# Substitutions in a minibinder against a MerR family transcriptional regulator

The target is a MerR family transcriptional regulator, or possibly one domain of it.

Target sequence: MTGPVPDGDRGVYGISVAADLVGMGVQNLRLYEARGLLEPERTEGGTRRYSANDLERLRRIGDLLDAGLNLAGIGMVLDLEGENARLRQEQEEPPWPAVTTTSRAPRSRKRTGSTRNSPPTPA

Starting binder sequence: PPKPGVSPAERRRAARLVREMVQILKSFNPGSRRRLRRLFREQAIEEYSSIFSDEEMREVLRRL

The two are predicted to dock like this:
Amino acid sequence: MTGPVPDGDRGVYGISVAADLVGMGVQNLRLYEARGLLEPERTEGGTRRYSANDLERLRRIGDLLDAGLNLAGIGMVLDLEGENARLRQEQEEPPWPAVTTTSRAPRSRKRTGSTRNSPPTPA
Amino acid sequence: PPKPGVSPAERRRAARLVREMVQILKSFNPGSRRRLRRLFREQAIEEYSSIFSDEEMREVLRRL
């Protein structure tokens, strides 16, 4: 399993590429940042750079949106999941993150070109 | 008979969402559930009161 991503927190992707990879509009990524749901790195020129962890967070936001949650609820879910993951690493008690059981959000149909090689699959 | 002004598909989607909210709440410990439950209840009132009857809405809020 050879992911091209050097580490999960390093900003690699520009906003248009990140939006494409997660199947969202660029304006949505800006909205989620403005609402405090993610905080991408910025270059010295102020350009946003998204990391692999940012993409996973965006995908999680998408799943929760597909379930119908509003952004306030999504923000709280993300906060609580982060708290549980941190405590789990310290306590070895696995919290189950709140995953939607039916939200396998296939994009409706505006699939971007296959710029993704074989992405690292969590399984 | 279904409530006029709301499609059956909209009612089914709203009911599924409430089930997802309940499942999400169950994935957190009770202290964390309290804060999240409040946000879910607020969303349900604001967005779903036009979809569910008053009795259905009370049941939704009780389940959350």

All structures and binding outcomes described here are computed predictions, and none has been measured.

## The two helices facing the target

How do I24V and L39K together affect the favourability of binding? The binder's Ile24, in the first helix, rests against target Leu69 and Val77, while its Leu39, in the second, lies on target Met76.

Predicted favourability drops sharply from the starting design, which remains the baseline, and no reliable bound structure emerges. Shortening one nonpolar side chain and putting a charge in place of another may both spoil the packing, but their effects cannot be separated.

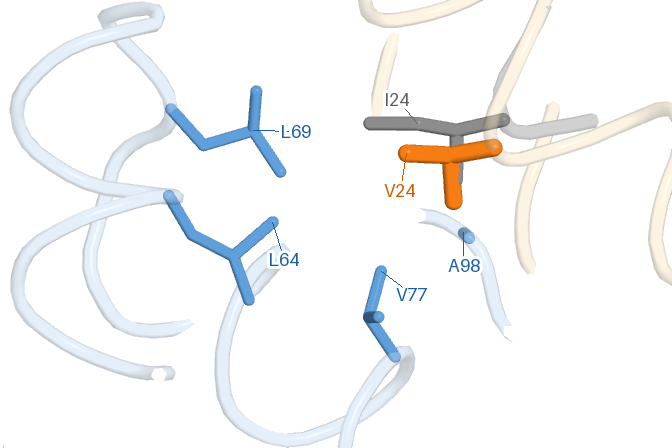
I24V is overlaid on the baseline pose near target Leu64, Leu69 and Val77, with the old side chain gray, the new one orange and target residues blue. Only one of the repeated predictions is pictured each time, with dashes for its possible hydrogen bonds; only those that persist from model to model count as bonds in the text.

After E47F and Y48R, how well does the binder bind? On its second helix, Glu47 grazes target Gly68 and Asn70, and Tyr48 just reaches target Gly68.

Far less well than before, according to the prediction, which gives this candidate no definite placement. Such faint contacts do not explain so large a loss, though the added net positive charge could play a part.

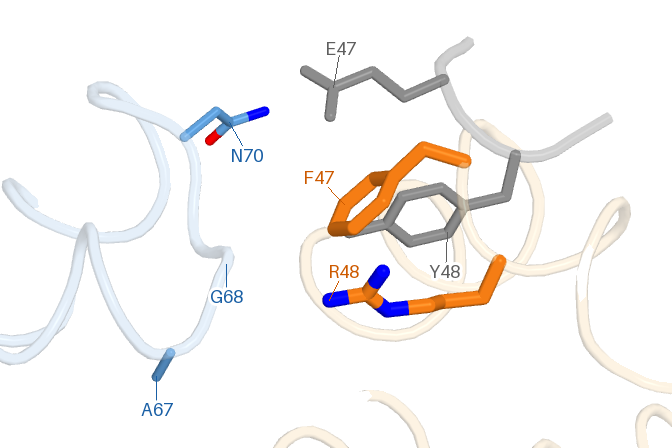
E47F and Y48R are shown beside target Ala67, Gly68 and Asn70.

Is it worth combining S27L with R35F? Binder Ser27 brushes target Asn84, and binder Arg35 lies against target Met76 while forming a salt bridge with target Glu83.

Probably not, as binding is predicted to fall steeply and the arrangement of the complex becomes uncertain. Phenylalanine cannot form the salt bridge, and leucine brings a greasy group to a polar spot. Either could be responsible.

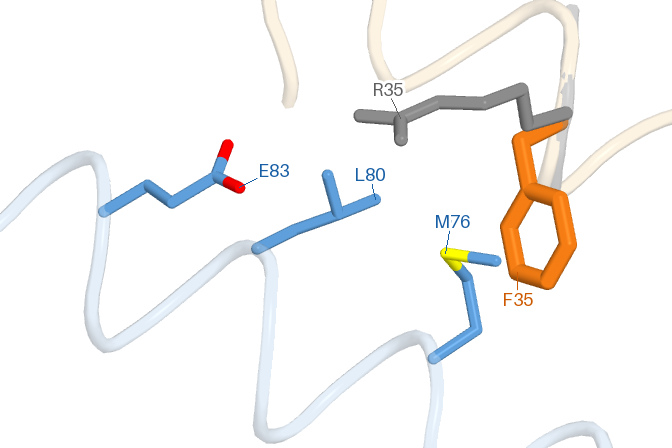
R35F is superimposed on the baseline pose next to target Met76, Leu80 and Glu83.

Does E20R make the binder stick better? Glu20, on the binder's first helix, has only a glancing contact with target Ala67.

No, predicted binding is much worse, with no dependable docking position. The substitution reverses a charge in an already arginine-rich binder, which might disturb its own electrostatic balance. The slight target contact offers no explanation.

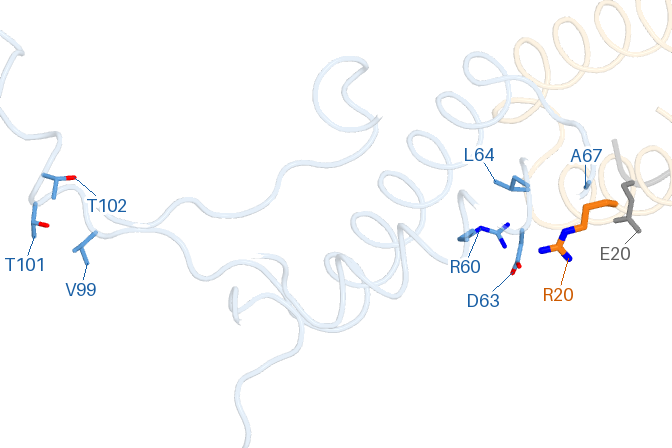
E20R appears with nearby target residues, including Arg60, Asp63, Leu64 and Ala67.

Does S27F alone strengthen or weaken the complex? It replaces the small serine on the binder's first helix that skims target Asn84.

It greatly weakens the modelled complex and leaves its geometry in doubt. This position may be a poor home for a bulky hydrophobic group, which would also fit the earlier candidate carrying Leu27.

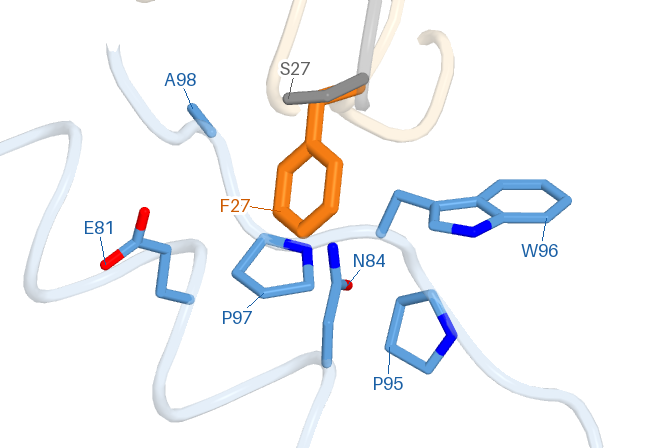
S27F is placed on the baseline pose among target residues including Glu81, Asn84 and Trp96.

## Around the target loop from Gly68 to Asn70

What does Q43L do to the favourability of binding? Gln43, on the binder's second helix, hydrogen bonds to the backbone of target Gly68 and Asn70 and nestles against target Leu69 and Asn70.

Computed favourability goes down a long way, and the binder has no clear seat on the target. Leucine can supply nonpolar contact, but it has no amide to pair with the loop's backbone, which is the likely cost.

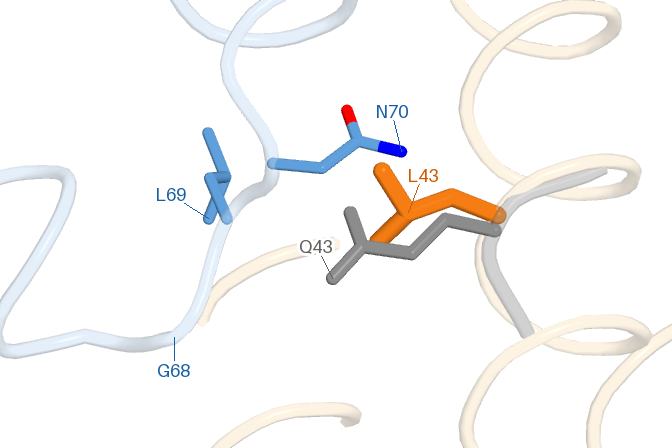
Q43L is overlaid on the baseline pose beside target Gly68, Leu69 and Asn70.

How well does the binder hold on after Q43Y, which puts tyrosine in place of the same loop-binding glutamine?

It is expected to bind much less well than the baseline, and no trustworthy complex is obtained. Tyrosine can hydrogen bond, but its hydroxyl sits beyond a large, rigid ring. The loop probably needs a polar group of suitable shape and reach.

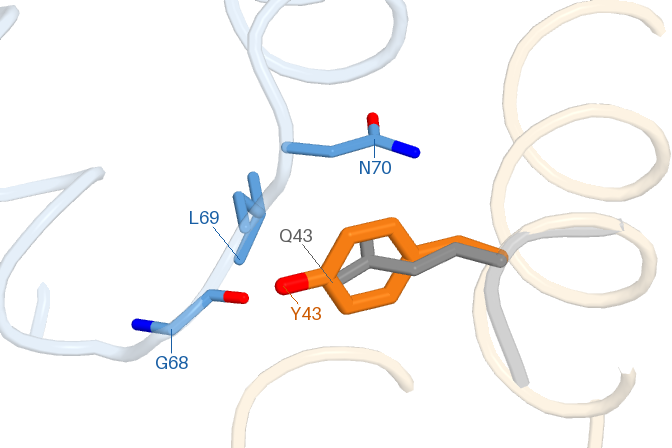
Q43Y is drawn on the baseline pose with target Gly68, Leu69 and Asn70.

Is L39Q worth making? The binder's Leu39 makes a nonpolar contact with target Met76.

Probably, yes. A large gain in binding is predicted, and this candidate becomes the baseline. Gln39 stays against target Met76, also meets target Ala72, and hydrogen bonds to target Asn70. Glutamine seems suited to this border between nonpolar and polar surface, since its methylene groups can pack while its neutral amide finds a partner.

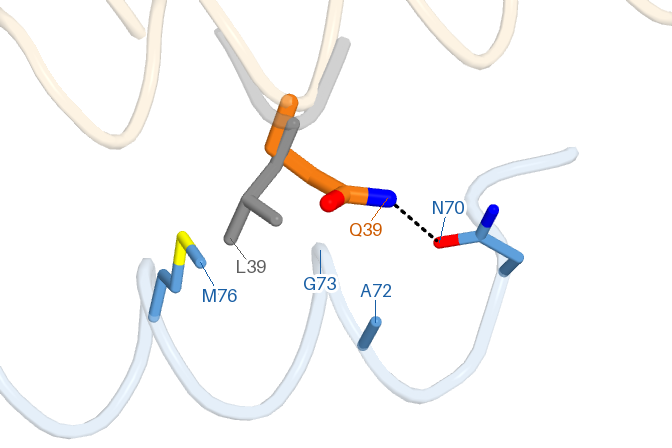
L39Q is shown with target Asn70, Ala72, Gly73 and Met76.

With Gln39 in place, does L17Y help the binder stick? Leu17, on its first helix, now sits against target Gly68 and Leu69.

No, it makes predicted binding far worse, and the binder's position cannot be pinned down. The larger ring may be hard to seat against the loop in this particular baseline, although there are no reliable contacts to confirm that.

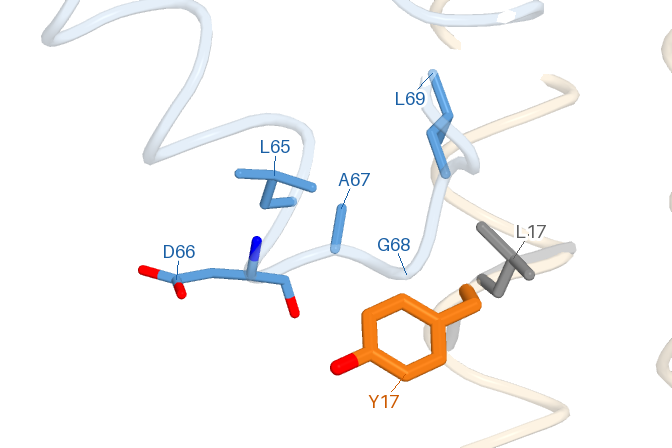
L17Y is superimposed on the baseline pose near target Asp66, Ala67, Gly68 and Leu69.

Is the complex stronger or weaker with Q43N? Binder Gln43 still bonds to the backbone of target Gly68 and Asn70, and asparagine offers the same amide on a shorter stem.

The complex is predicted to be much weaker, with no settled structure. Losing a methylene group may make it harder to engage the loop while keeping the rest of the interface seated.

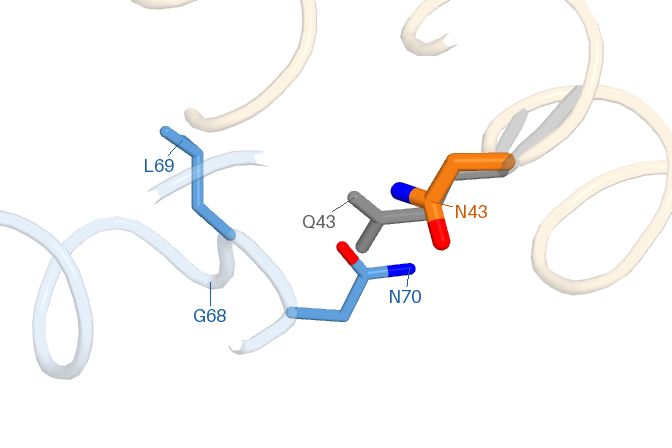
Q43N is laid over the baseline pose next to target Gly68, Leu69 and Asn70.

## The ends of the interface, near target Asn84 and Ala67

How does the favourability of binding respond to P1M with S27E? Pro1, at the binder's tip, has no lasting contact with the target, and binder Ser27 lightly touches target Asn84.

It is essentially unaffected in the prediction, so neither substitution is kept. Met1 also finds no steady partner, while Glu27 makes a backbone hydrogen bond to target Asn84 that brings no evident gain. Position 27 appears to accept a charged side chain more readily than a large hydrophobic one.

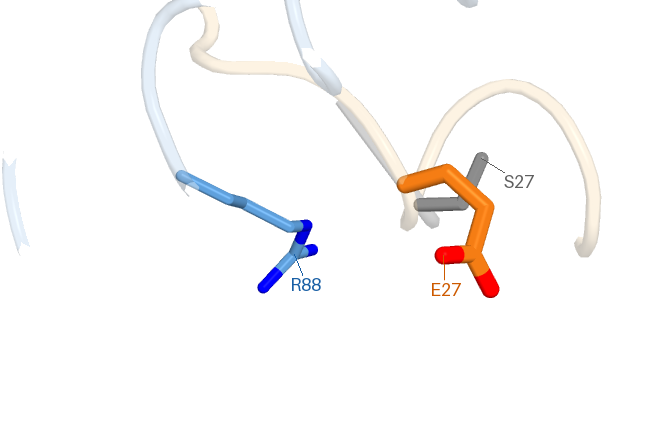
S27E is shown with target Arg88.

After F28L and Q43N, how well does the binder bind? Phe28, in the loop between its helices, lies against target Leu80, Glu81 and Asn84, while its Gln43 holds the target loop.

Predicted binding is far poorer than the baseline's, and no convincing pose is found. Q43N already causes a large loss alone, so this candidate says little about whether leucine can stand in for Phe28.

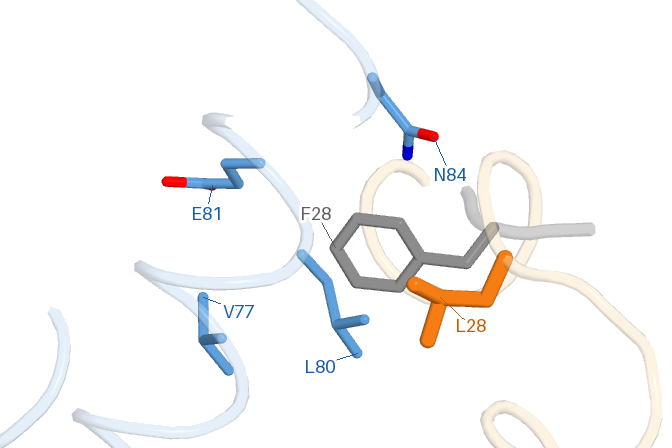
F28L appears beside target Val77, Leu80, Glu81 and Asn84.

Is L17Y worth pairing with S32Q? Binder Leu17 contacts target Gly68 and Leu69, and binder Ser32, early in the second helix, only grazes target Leu80.

Probably, yes. Binding is predicted to improve, and both substitutions join Gln39 in the baseline. Tyr17 rests on target Ala67 and Gly68, while Gln32 lies along target Leu80 and hydrogen bonds to target Glu83 and Asn84. Elsewhere, binder Ile24 loses touch with target Val77, binder Phe28 with target Asn84, and binder Gln39 gives up its hydrogen bond to target Asn70.

Since L17Y alone is strongly unfavourable, S32Q is what turns that result around, plausibly because glutamine reaches polar partners that serine cannot. Whether tyrosine helps or is merely tolerated alongside it is unknown.

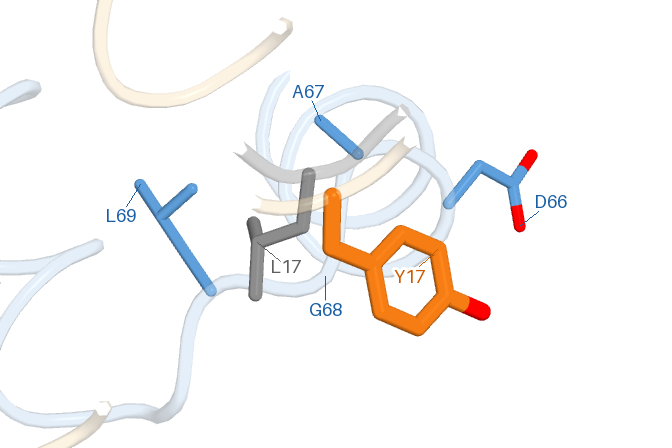
L17Y is shown against target Asp66, Ala67, Gly68 and Leu69.

## Along the binder's second helix

Do R35E and F40Y make the binder stick better? In this baseline, binder Arg35 only brushes target Met76, and binder Phe40 presses against target Leu69.

No, computed binding is much worse, and the bound arrangement is unresolved. Glu35 might repel target Glu83, or the hydroxyl of Tyr40 might be buried without a partner. Neither substitution is tested alone.

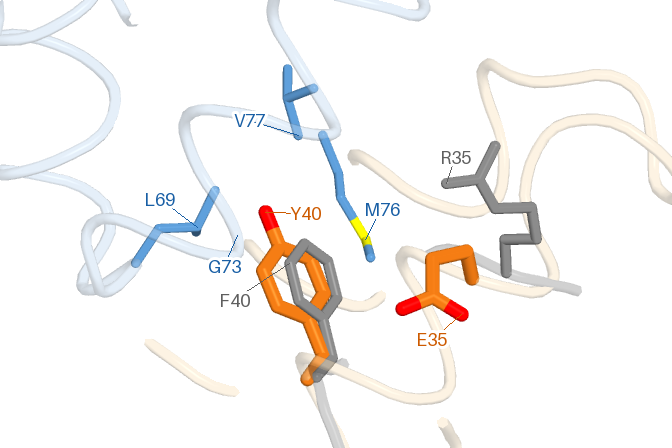
F40Y and R35E are overlaid on the baseline pose with target Leu69, Gly73, Met76 and Val77.

Does Y48E strengthen or weaken the complex? The binder's Tyr48 makes only marginal contact with target Gly68.

It weakens the predicted complex severely, leaving no well-defined pose. That small contact does not account for the result. The ring may support the binder's own fold, or a charge may be unwelcome here, and either would fit the earlier candidate with Arg48.

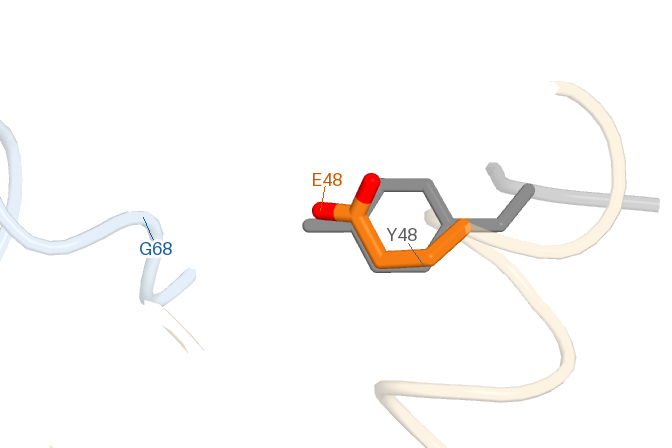
Y48E is shown near target Gly68.

How is the favourability of binding affected by Q43N together with Y48N? Binder Gln43 bonds to the backbone of the target loop, and binder Tyr48 skims that loop at Gly68.

It is predicted to go down, though less drastically than in the other losses, and the baseline stands. Asn43 keeps the backbone hydrogen bonds and packing that glutamine makes, while Asn48 has no persistent target contact. Binder Gln39 regains its bond to target Asn70 and meets target Gly73. Target Glu83 recovers its salt bridge with binder Arg35 but loses its bond to binder Gln32.

Asparagine can therefore reach the loop in this setting, perhaps at the price of shifting the interface. Removing Tyr48 could also explain the decline.

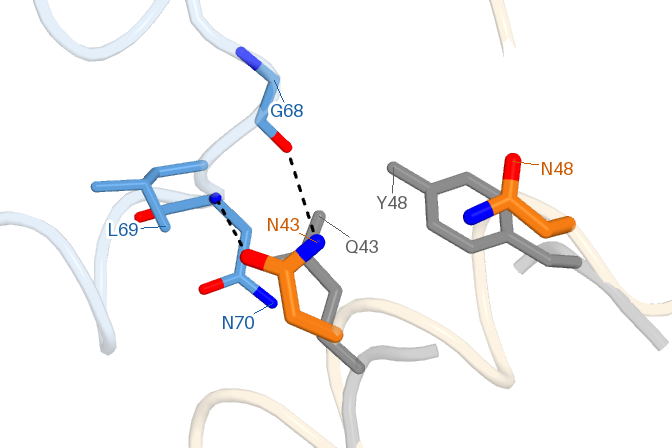
Q43N and Y48N appear with target Gly68, Leu69 and Asn70.

With Q39I and Q43L, how well does the binder bind? Its Gln39 lies against target Ala72 and Met76, and its Gln43 pairs with the backbone of target Gly68 and Asn70.

Much less well, by prediction, and it cannot be placed with any certainty. Both amides give way to hydrocarbon beside a polar loop. Q43L is very damaging in the starting design and may be enough here, so the effect of Ile39 remains open.

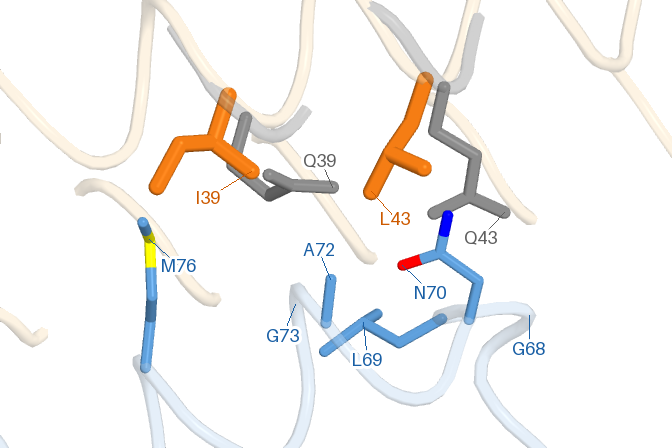
Q43L and Q39I are set on the baseline pose near target Gly68, Leu69, Asn70, Ala72 and Met76.

Is L36W worthwhile? Binder Leu36 sits in the middle of the interface against target Met76, Val77 and Leu80.

Probably not. A steep fall in binding is predicted, no credible complex emerges, and the substitution is dropped. Leucine seems to fill this hydrophobic patch already, so the much larger tryptophan may force the helices of binder and target apart.

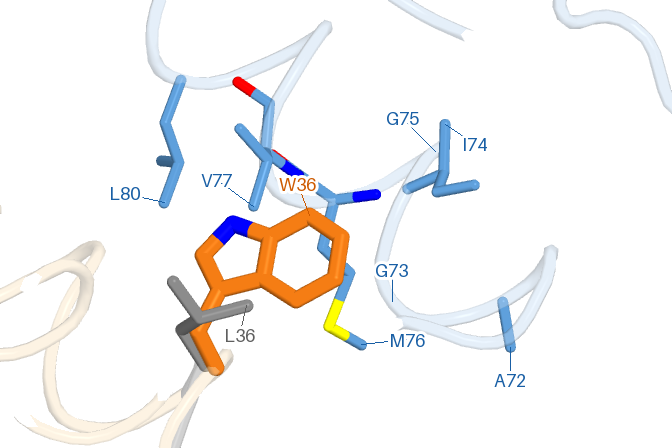
L36W is superimposed on the baseline pose among target residues including Gly73, Met76, Val77 and Leu80.

## The interface as a whole

The best design in the series carries L17Y, S32Q and L39Q. It has a well-defined modelled interface and is predicted to bind far better than the starting design.

Its sequence is: PPKPGVSPAERRRAARYVREMVQILKSFNPGQRRRLRRQFREQAIEEYSSIFSDEEMREVLRRL

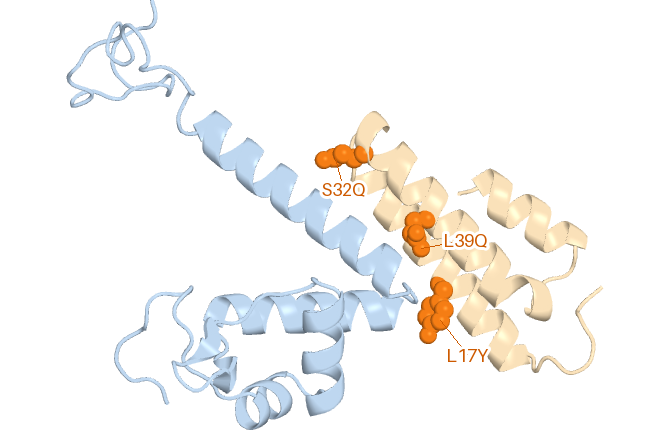
The whole final complex is shown with the target pale blue, the binder pale orange and the side chains changed by L17Y, S32Q and L39Q as orange spheres.

What does this target want from a binder? The predictions favour a hydrophobic centre flanked by neutral amides. Binder Ile24 and Phe40 cover target Leu69, binder Leu36 fits against target Met76, Val77 and Leu80, and binder Phe28 meets target Leu80 and Glu81. Around them, glutamine suits binder position 43 for bonding to the target loop's backbone, position 39 for lying on target Ala72 and Met76, and position 32 for reaching target Glu83 and Asn84. Binder Tyr17 covers target Ala67 and Gly68, but is favoured only in company with Gln32.

The predictions argue against replacing the binder's Gln43, even with asparagine, and against tryptophan at 36 or a bulky hydrophobic residue at 27. They also favour keeping its Glu20 and Tyr48, where arginine and glutamate respectively are very costly despite how little those positions touch the target.